# Side-chain changes in a minibinder against an acyl-CoA thioesterase

Target, an acyl-CoA thioesterase from Actinomycetota: MGGVCSQPAVPQADGWFSWQLRVGFAETDAQRIVHHAEYLVYMEEARCELVRALGVPYKLLEERGVNLVVTRADLIYKAPAVYDDLLRVRTRVGCVRSREVVFEYRIEHADSGRLLVEGVTQHVFVDRDLKAIRAPEWAVSALVHINSD

Starting minibinder, 69 residues: EEEVVEVDSRSELREVIREVLGDFHPDDLRVRIEFDFDDDGKLLRVKVEVRFPDDDPYYFYVVVRLKSS

Folding the sequences together gives this model.
Amino acid sequence: MGGVCSQPAVPQADGWFSWQLRVGFAETDAQRIVHHAEYLVYMEEARCELVRALGVPYKLLEERGVNLVVTRADLIYKAPAVYDDLLRVRTRVGCVRSREVVFEYRIEHADSGRLLVEGVTQHVFVDRDLKAIRAPEWAVSALVHINSD
Amino acid sequence: EEEVVEVDSRSELREVIREVLGDFHPDDLRVRIEFDFDDDGKLLRVKVEVRFPDDDPYYFYVVVRLKSS
């Protein structure tokens, strides 16, 4: 019984991608509440699955000499998750700039739809030497689905 | 409130952030984490801002010091 975490991120009609996970016991404190820092991990995993669904998994970026380095994370904690909750992490690309990409997140209790955490992360495209670079055209095309042709 | 912590890697930084965030209850807690890097990609500073909705904001700063090795 693996759980829903084995599924890829799934696009939704509202432009968000949906990814699910089951909260494990190790992620919670003595009160069975998920540690605040664990939501950063959930966001990272959901982001990885989002970019995979968009055709530019992190492995492909690395193979092409590109990495994304987080420069900022914003979180608003509205309600706690607890052990054994099924969570839905909604993610989307917020914007892509010359050297940066922004991702947006909404973490919900899957059964009730209750919003638990809102998040935003900002990343810089870097090369193998960790120097900031312009986002490659092929990456931008995948992330924003721009097709003017 | 400021707190200075020395770290030498991003993985150590993540553990520090986990410790800091684990001290706060989740109801309407706002957190912003900013990562500053030098031109060689070395982490220089992390600023963690913590704000409750009805209280004055307070801040935690993690200062990453460069290590020679």
């Amino acid at each position: 019984m693996g759980g829903v975490c084995s599924q890829p991120a799934v696009p939704q009609a509202d432009g968000w991608f949906s990814w699910q996970l089951r909260v494990g016991f190790a992620e919670t404190d003595a009160q069975r509440i998920v540690h605040h820092a664990e939501y950063l991990v959930y966001m990272e995993e959901a982001r990885c699955e989002l970019v995979r669904a968009l055709g530019v998994p992190y492995k492909l970026l690395e193979e092409r000499g590109v990495n994304l380095v987080v420069t900022r994370a914003d979180l608003i904690y509205k309600a706690p998750a607890v052990y054994d909750d099924l969570l839905r992490v909604r993610t989307r690309v917020g914007c892509v700039r010359s050297r940066e990409v922004v991702f947006e997140y909404r973490i919900e209790h899957a059964d009730s739809g209750r919003l638990l955490v809102e998040g935003v992360t900002q990343h810089v495209f870097v090369d193998r030497d960790l120097k900031a670079i312009r986002a490659p055209e092929w990456a931008v095309s995948a992330l924003v689905h721009i097709n003017s042709d | 409130e400021e707190e200075v912590v020395e770290v030498d890697s991003r993985s150590e930084l993540r553990e520090v952030i986990r410790e800091v965030l684990g001290d706060f209850h989740p109801d309407d807690l706002r957190v912003r984490i900013e990562f500053d890097f030098d031109d060689d990609g070395k982490l220089l500073r992390v600023k963690v801002e913590v704000r409750f909705p009805d209280d004055d904001p307070y801040y935690f700063y993690v200062v990453v010091r460069l290590k020679s090795s």

The binder's second strand pairs with a target strand through backbone hydrogen bonds to target Thr71, Ala73, Leu75 and Tyr77. Its first helix and the following loop lie against target His36, Glu38 and Pro80. All structures and binding outcomes here are computed predictions, not measurements.

Each design modifies the incumbent, the best design up to that point. Residues belong to the binder unless marked as the target's.

## Design 1

With p.Asp28Asn, p.Arg30Asp, p.Phe35Leu and p.Phe37Lys, the design is predicted to fall far behind the starting binder, which remains the incumbent. All four sit in the pairing strand, where Asp28 bonds to target Tyr77, Arg30 rests on target Ile76, and the phenylalanines cover target Val69 to Thr71. The variant cannot be placed reliably, so lost nonpolar packing is only a possible cause.

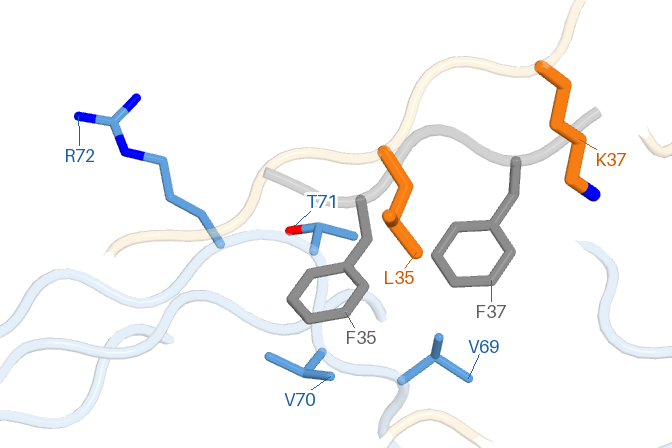
Changes p.Phe35Leu and p.Phe37Lys laid onto the incumbent's pose, with old side chains gray, new ones orange, and target Val69 to Arg72 blue. Only one of the repeated predictions is pictured each time, with dashes for its possible hydrogen bonds; the text goes by what most predictions agree on, which may be fewer bonds.

## Design 2

If p.Pro26Phe is made, predicted binding is better, and the change is kept. In the loop before the pairing strand, proline touches target His36 and Pro80. Phenylalanine keeps both, reaches target Tyr39, Tyr77 and Ala79, and adds a backbone hydrogen bond with target Lys78. The larger ring probably fills an aromatic pocket that proline leaves partly empty.

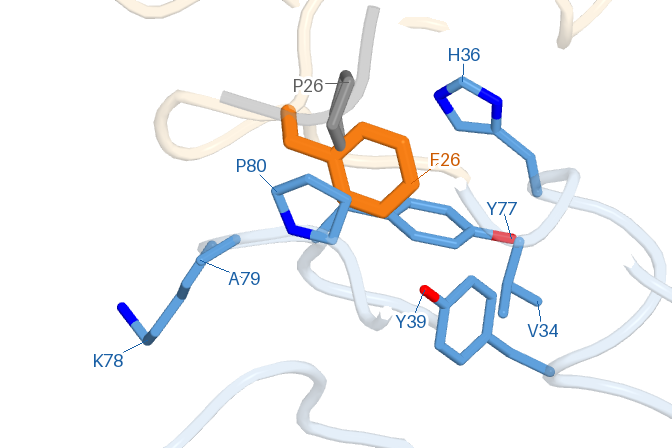
Change p.Pro26Phe among target His36, Tyr39, Tyr77 and Pro80.

## Design 3

Following p.Val5Phe and p.His25Pro, predicted affinity increases, and both are carried forward. Position 5, in the first strand, has no lasting target contact either way, and loop residue Pro25 only grazes target His36. Elsewhere, Ile33 gains contact with target Leu40, and Glu34 trades its salt bridge with target Arg72 for packing. Proline may stiffen the loop beside Phe26, but neither change is isolated.

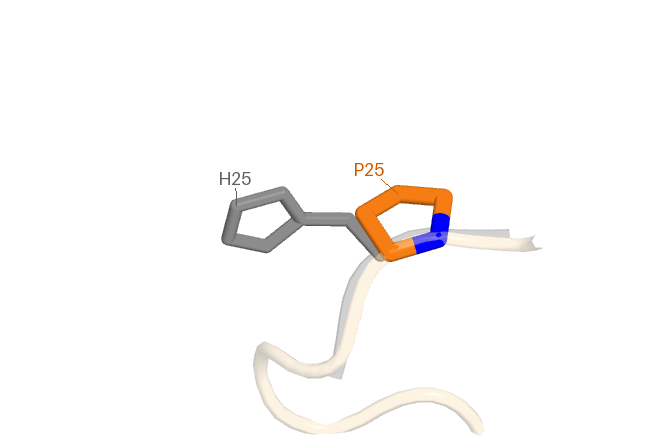
Change p.His25Pro, with no target residue near enough to draw.

## Design 4

If p.Gly22Asp is tested, it is expected to come out level with the incumbent, and it is not kept. This helix position exchanges a faint contact with target His36 for one with target His35, suggesting that it contributes little.

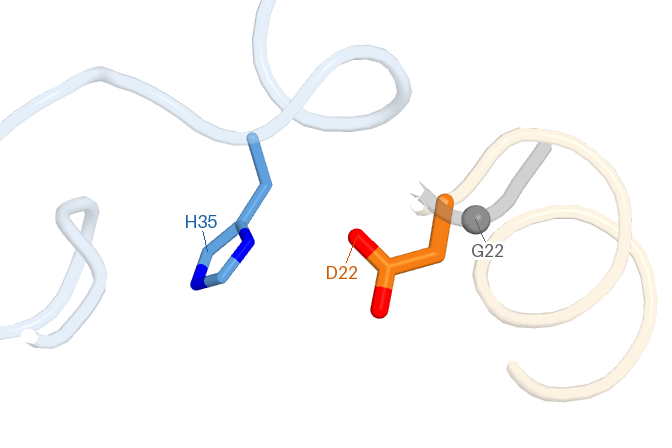
Change p.Gly22Asp beside target His35.

## Design 5

With p.Leu21Ile, p.Asp28Glu, p.Leu29Ile and p.Arg32Phe, binding is predicted to be much poorer, and the incumbent stands. In the helix, Ile21 adds contact with target Ala37. Along the strand, however, positions 28 and 32 lose salt bridges to target Lys78 and Asp74, respectively, and position 29 stops packing against target Tyr77. These losses may outweigh a new salt bridge from Glu34 to target Arg72, although their separate costs are unknown.

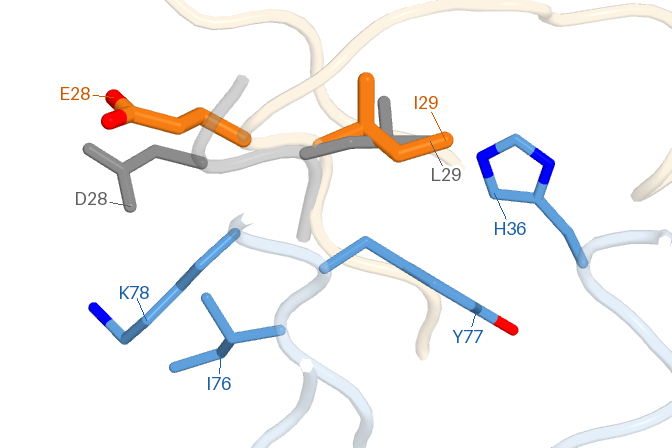
Changes p.Leu29Ile and p.Asp28Glu near target His36, Ile76, Tyr77 and Lys78.

## Design 6

Following p.Arg14Tyr and p.Phe26Leu, modelled affinity decreases, and neither is retained. Helix residue Arg14 has no stable target contact, and tyrosine merely brushes target Ala37, Leu40 and Glu44. Leu26 stays in the pocket but loses target Tyr39 and Ala79, so it probably fills the space less well than phenylalanine.

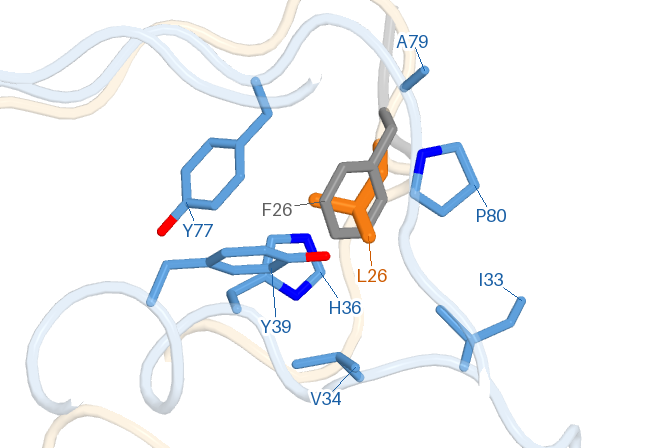
Change p.Phe26Leu with target His36, Tyr39, Tyr77, Ala79 and Pro80.

## Design 7

A design combining p.Leu21His, p.Phe26Leu, p.Ile33Val and p.Phe37Gln is predicted to trail the incumbent by far and is dropped. The original residues meet target His36, the aromatic pocket, target Leu40 and target Val69, respectively. Smaller or more polar replacements may weaken several patches at once, but no dependable complex emerges to show this.

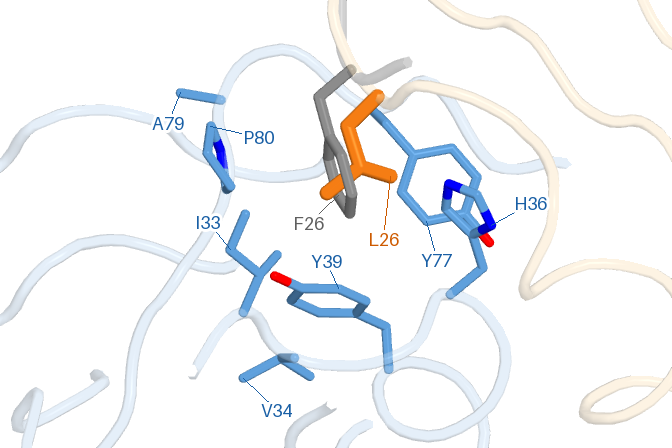
Change p.Phe26Leu shown against target His36, Tyr39, Tyr77 and Pro80.

## Design 8

If p.Arg14His and p.Phe26Leu are made, binding is expected to be poorer, so the incumbent stays. His14 skims target Ala37, Glu38 and Val41. Leu26 retains target Ala79 this time but again misses target Tyr39. Together with design 6, this points to the lost ring as the likely cause, although leucine is never tested alone.

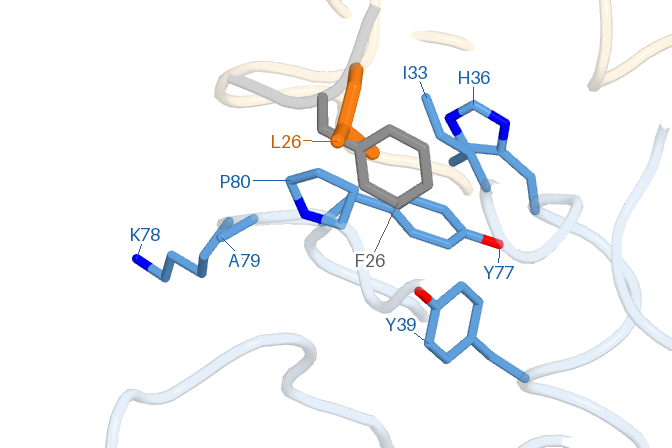
Change p.Phe26Leu near target His36, Tyr39 and Tyr77 to Pro80.

## Design 9

Following p.Phe35Lys, predicted affinity is maintained, and the incumbent keeps its place. Lysine preserves the backbone hydrogen bond and packing with target Thr71 but loses target Val70. Meanwhile, Ile17 gains target Ala37 and replaces Ile33 against target Leu40. A ring seems dispensable at position 35, perhaps because lysine's long carbon chain partly substitutes for it.

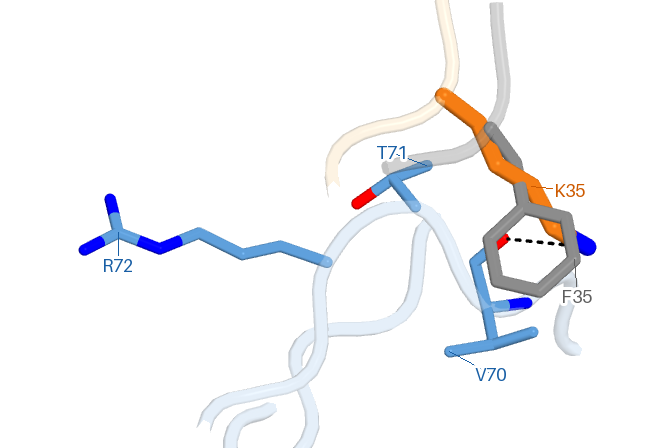
Change p.Phe35Lys beside target Val70, Thr71 and Arg72.

## Design 10

If p.Ile33Arg and p.Phe35Trp are tested together, the predicted result is far behind the incumbent, and both are discarded. Beforehand, Ile33 lies against target Leu40, and Phe35 against target Val70 and Thr71. Afterward, the binder has no trustworthy placement. A charge facing leucine is a plausible problem, as is tryptophan's bulk.

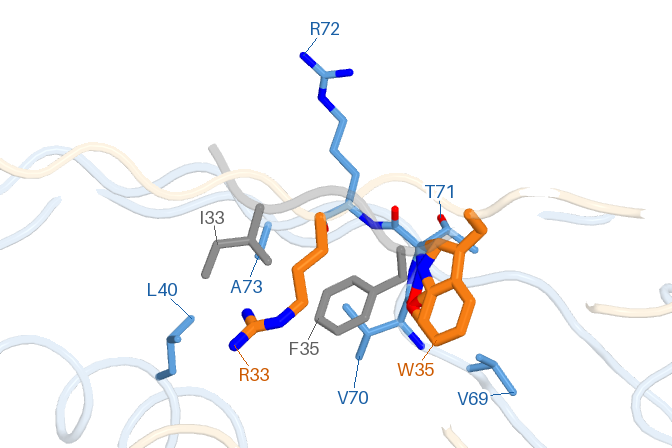
Changes p.Phe35Trp and p.Ile33Arg with target Leu40 and Val69 to Ala73.

## Design 11

With p.Val31Lys, computed binding is much poorer, and valine stays. Lysine keeps the backbone bond to target Leu75 and the contact with target Tyr77, and adds a hydrogen bond to target His36. Among other shifts, nearby Leu29 loses its packing against target Tyr77. The new bond probably cannot repay the cost of fitting a long, charged side chain into a space suited to valine.

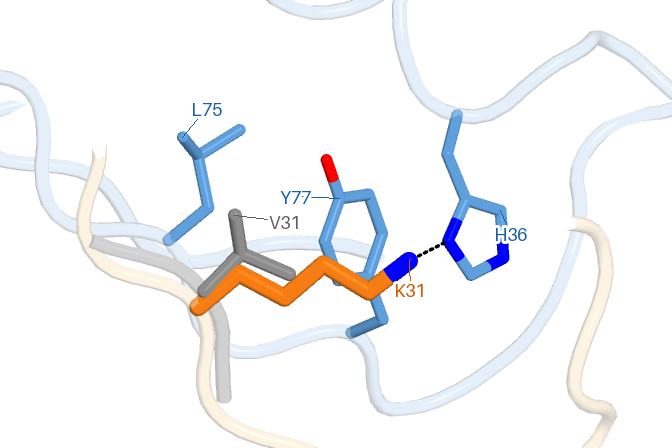
Change p.Val31Lys among target His36, Leu75 and Tyr77.

## Design 12

Following p.Arg18Gln and p.Asp28Gly, predicted affinity increases, giving a new incumbent. In the helix, Gln18 gives up arginine's salt bridge with target Glu38 and hydrogen-bonds to the backbone of target His36 and Ala37. Gly28 keeps its strand pairing with target Tyr77 but loses the salt bridge to target Lys78.

Elsewhere, Phe26 gains target Lys78 and Val117, Arg14 gains target Ala37, and Phe24 loses a backbone bond to target His36. Glutamine's amide, both donor and acceptor, may suit the start of the target helix, though glycine's flexibility could also help.

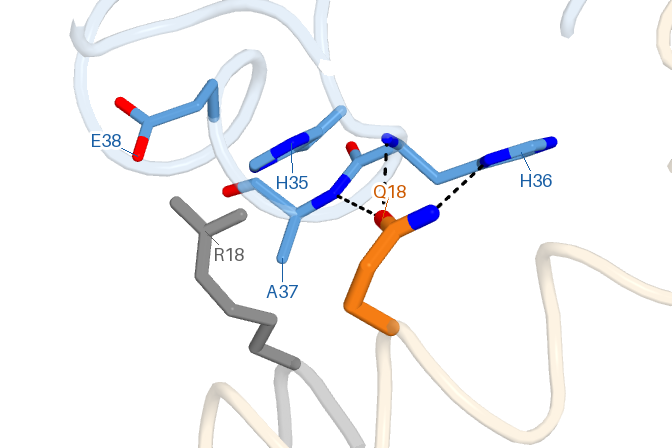
Change p.Arg18Gln beside target His35, His36, Ala37 and Glu38.

## Design 13

With p.Phe24Tyr and p.Asp27Glu, the design is expected to come out ahead, and it becomes the incumbent. Both loop positions behave as before: residue 24 lightly touches target His36, and residue 27 leans on target Lys78. The contacts do not explain the gain.

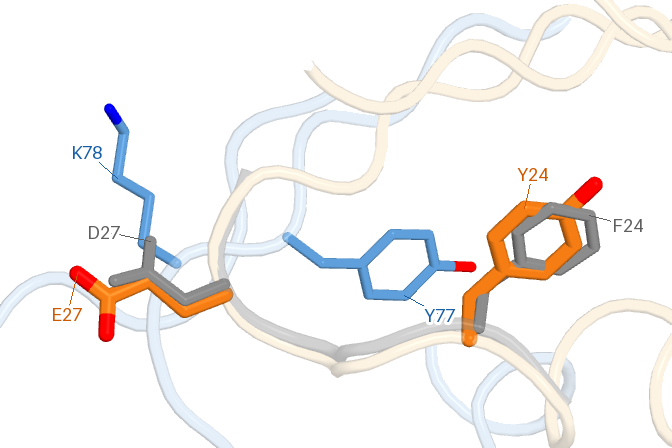
Changes p.Asp27Glu and p.Phe24Tyr with target Tyr77 and Lys78.

## Design 14

If p.Gln18Leu and p.Phe26Tyr are made, predicted binding is much poorer, and neither is kept. Leucine touches target His35 and Ala37 but cannot form glutamine's side-chain hydrogen bonds. Tyr26 reaches target Ile33 and bonds to the backbone of target Val34, while losing target Lys78 and Val117. Glu27 also loses target Lys78. The missing amide, a ring displaced by its new hydroxyl, or both could be responsible.

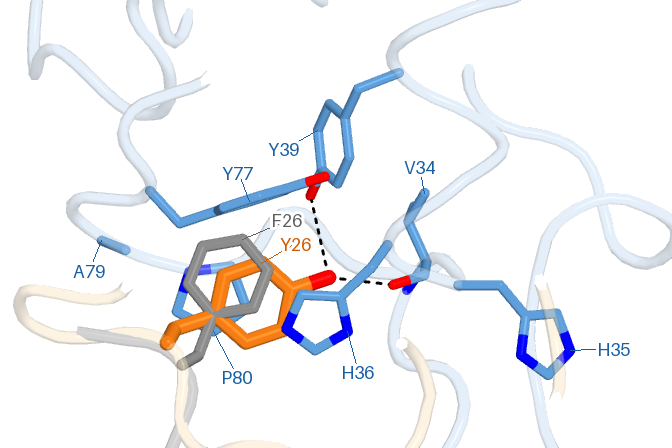
Change p.Phe26Tyr among target Val34, His36, Tyr39, Tyr77 and Pro80.

## Design 15

Following p.Gly22Asp, p.Glu34Asp, p.Phe35Tyr and p.Phe37Tyr, modelled affinity increases, and all four are carried forward. Asp34 forms a salt bridge with target Arg72, where glutamate only packs. Both tyrosines preserve the phenylalanines' contacts, and Tyr37 adds a hydrogen bond to the backbone of target Val70. Asp22 remains peripheral and makes little difference alone in design 4, so the strand's new polar contacts are the likelier explanation.

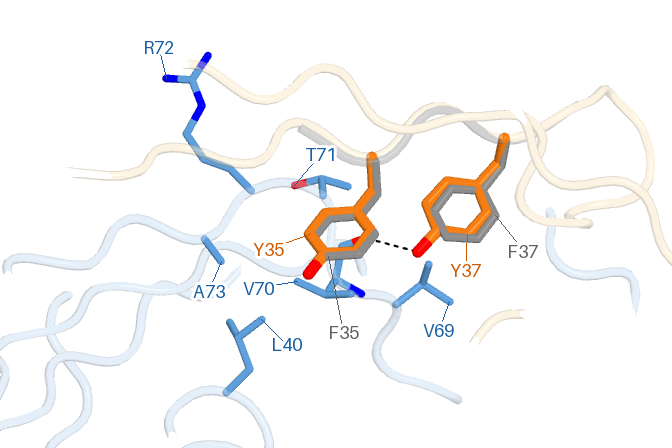
Changes p.Phe35Tyr and p.Phe37Tyr with target Leu40 and Val69 to Ala73.

## Design 16

If p.Arg14Gly, p.Leu21Asp, p.Glu27Gln and p.Leu29Ile are tested, the design is predicted to land far behind the incumbent, which stays. Gly14 largely gives up arginine's packing against target Ala37 and Val41 and may destabilize the helix. Asp21 adds a hydrogen bond to target His36 but puts a charge in a previously nonpolar position. Gln27 loosens contact with target Lys78, Ile29 retains target Tyr77, and Phe26 loses target Val117. No single change can be blamed.

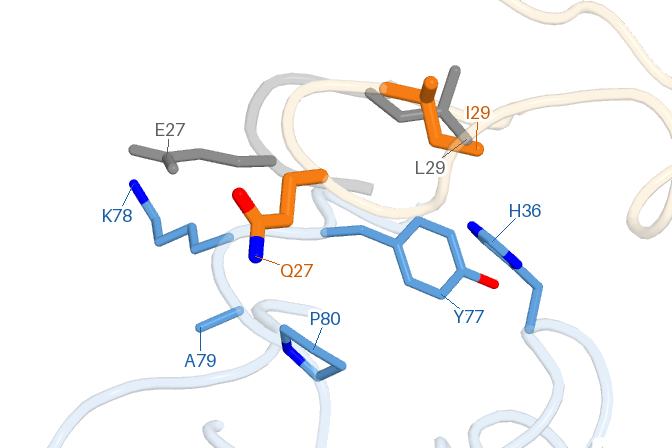
Changes p.Leu29Ile and p.Glu27Gln near target His36 and Tyr77 to Pro80.

## Final design

Design 15 is the best overall, combining the changes from designs 2, 3, 12, 13 and 15. It is predicted to bind far better than the starting binder, and its interface is modelled with confidence.

Final sequence: EEEVFEVDSRSELREVIQEVLDDYPFEGLRVRIDYDYDDDGKLLRVKVEVRFPDDDPYYFYVVVRLKSS

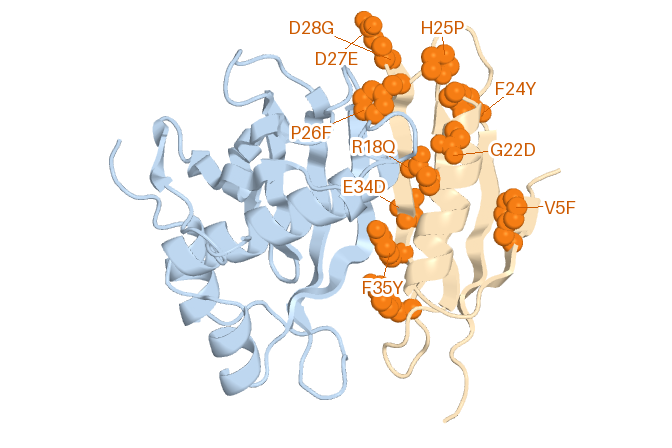
The final complex, with the target pale blue, the binder pale orange, and side chains that differ from the start as orange spheres.

## What this target wants from a binder

The predictions favor a strand paired along target Thr71 to Tyr77, with nonpolar Leu29 and Val31 against target Tyr77 and Ile33 against target Leu40. On the strand's other face, Arg32 and Asp34 complement target Asp74 and Arg72. Tyr37 offers both a ring for target Val69 and a hydrogen bond, while position 35 tolerates lysine.

The clearest single gain comes from phenylalanine at position 26, in the pocket lined by target His36, Tyr39, Tyr77 and Pro80. In the helix, the favored designs place Leu21 against target His36 and the amide of Gln18 against the target backbone, although support for both comes from combined changes.

The predictions argue directly against lysine at position 31. Less certainly, they disfavor leucine or tyrosine at 26, leucine at 18, and charged or strongly polar replacements at 21, 33 and 37. Added hydrogen bonds appear most useful where the surrounding nonpolar packing is preserved.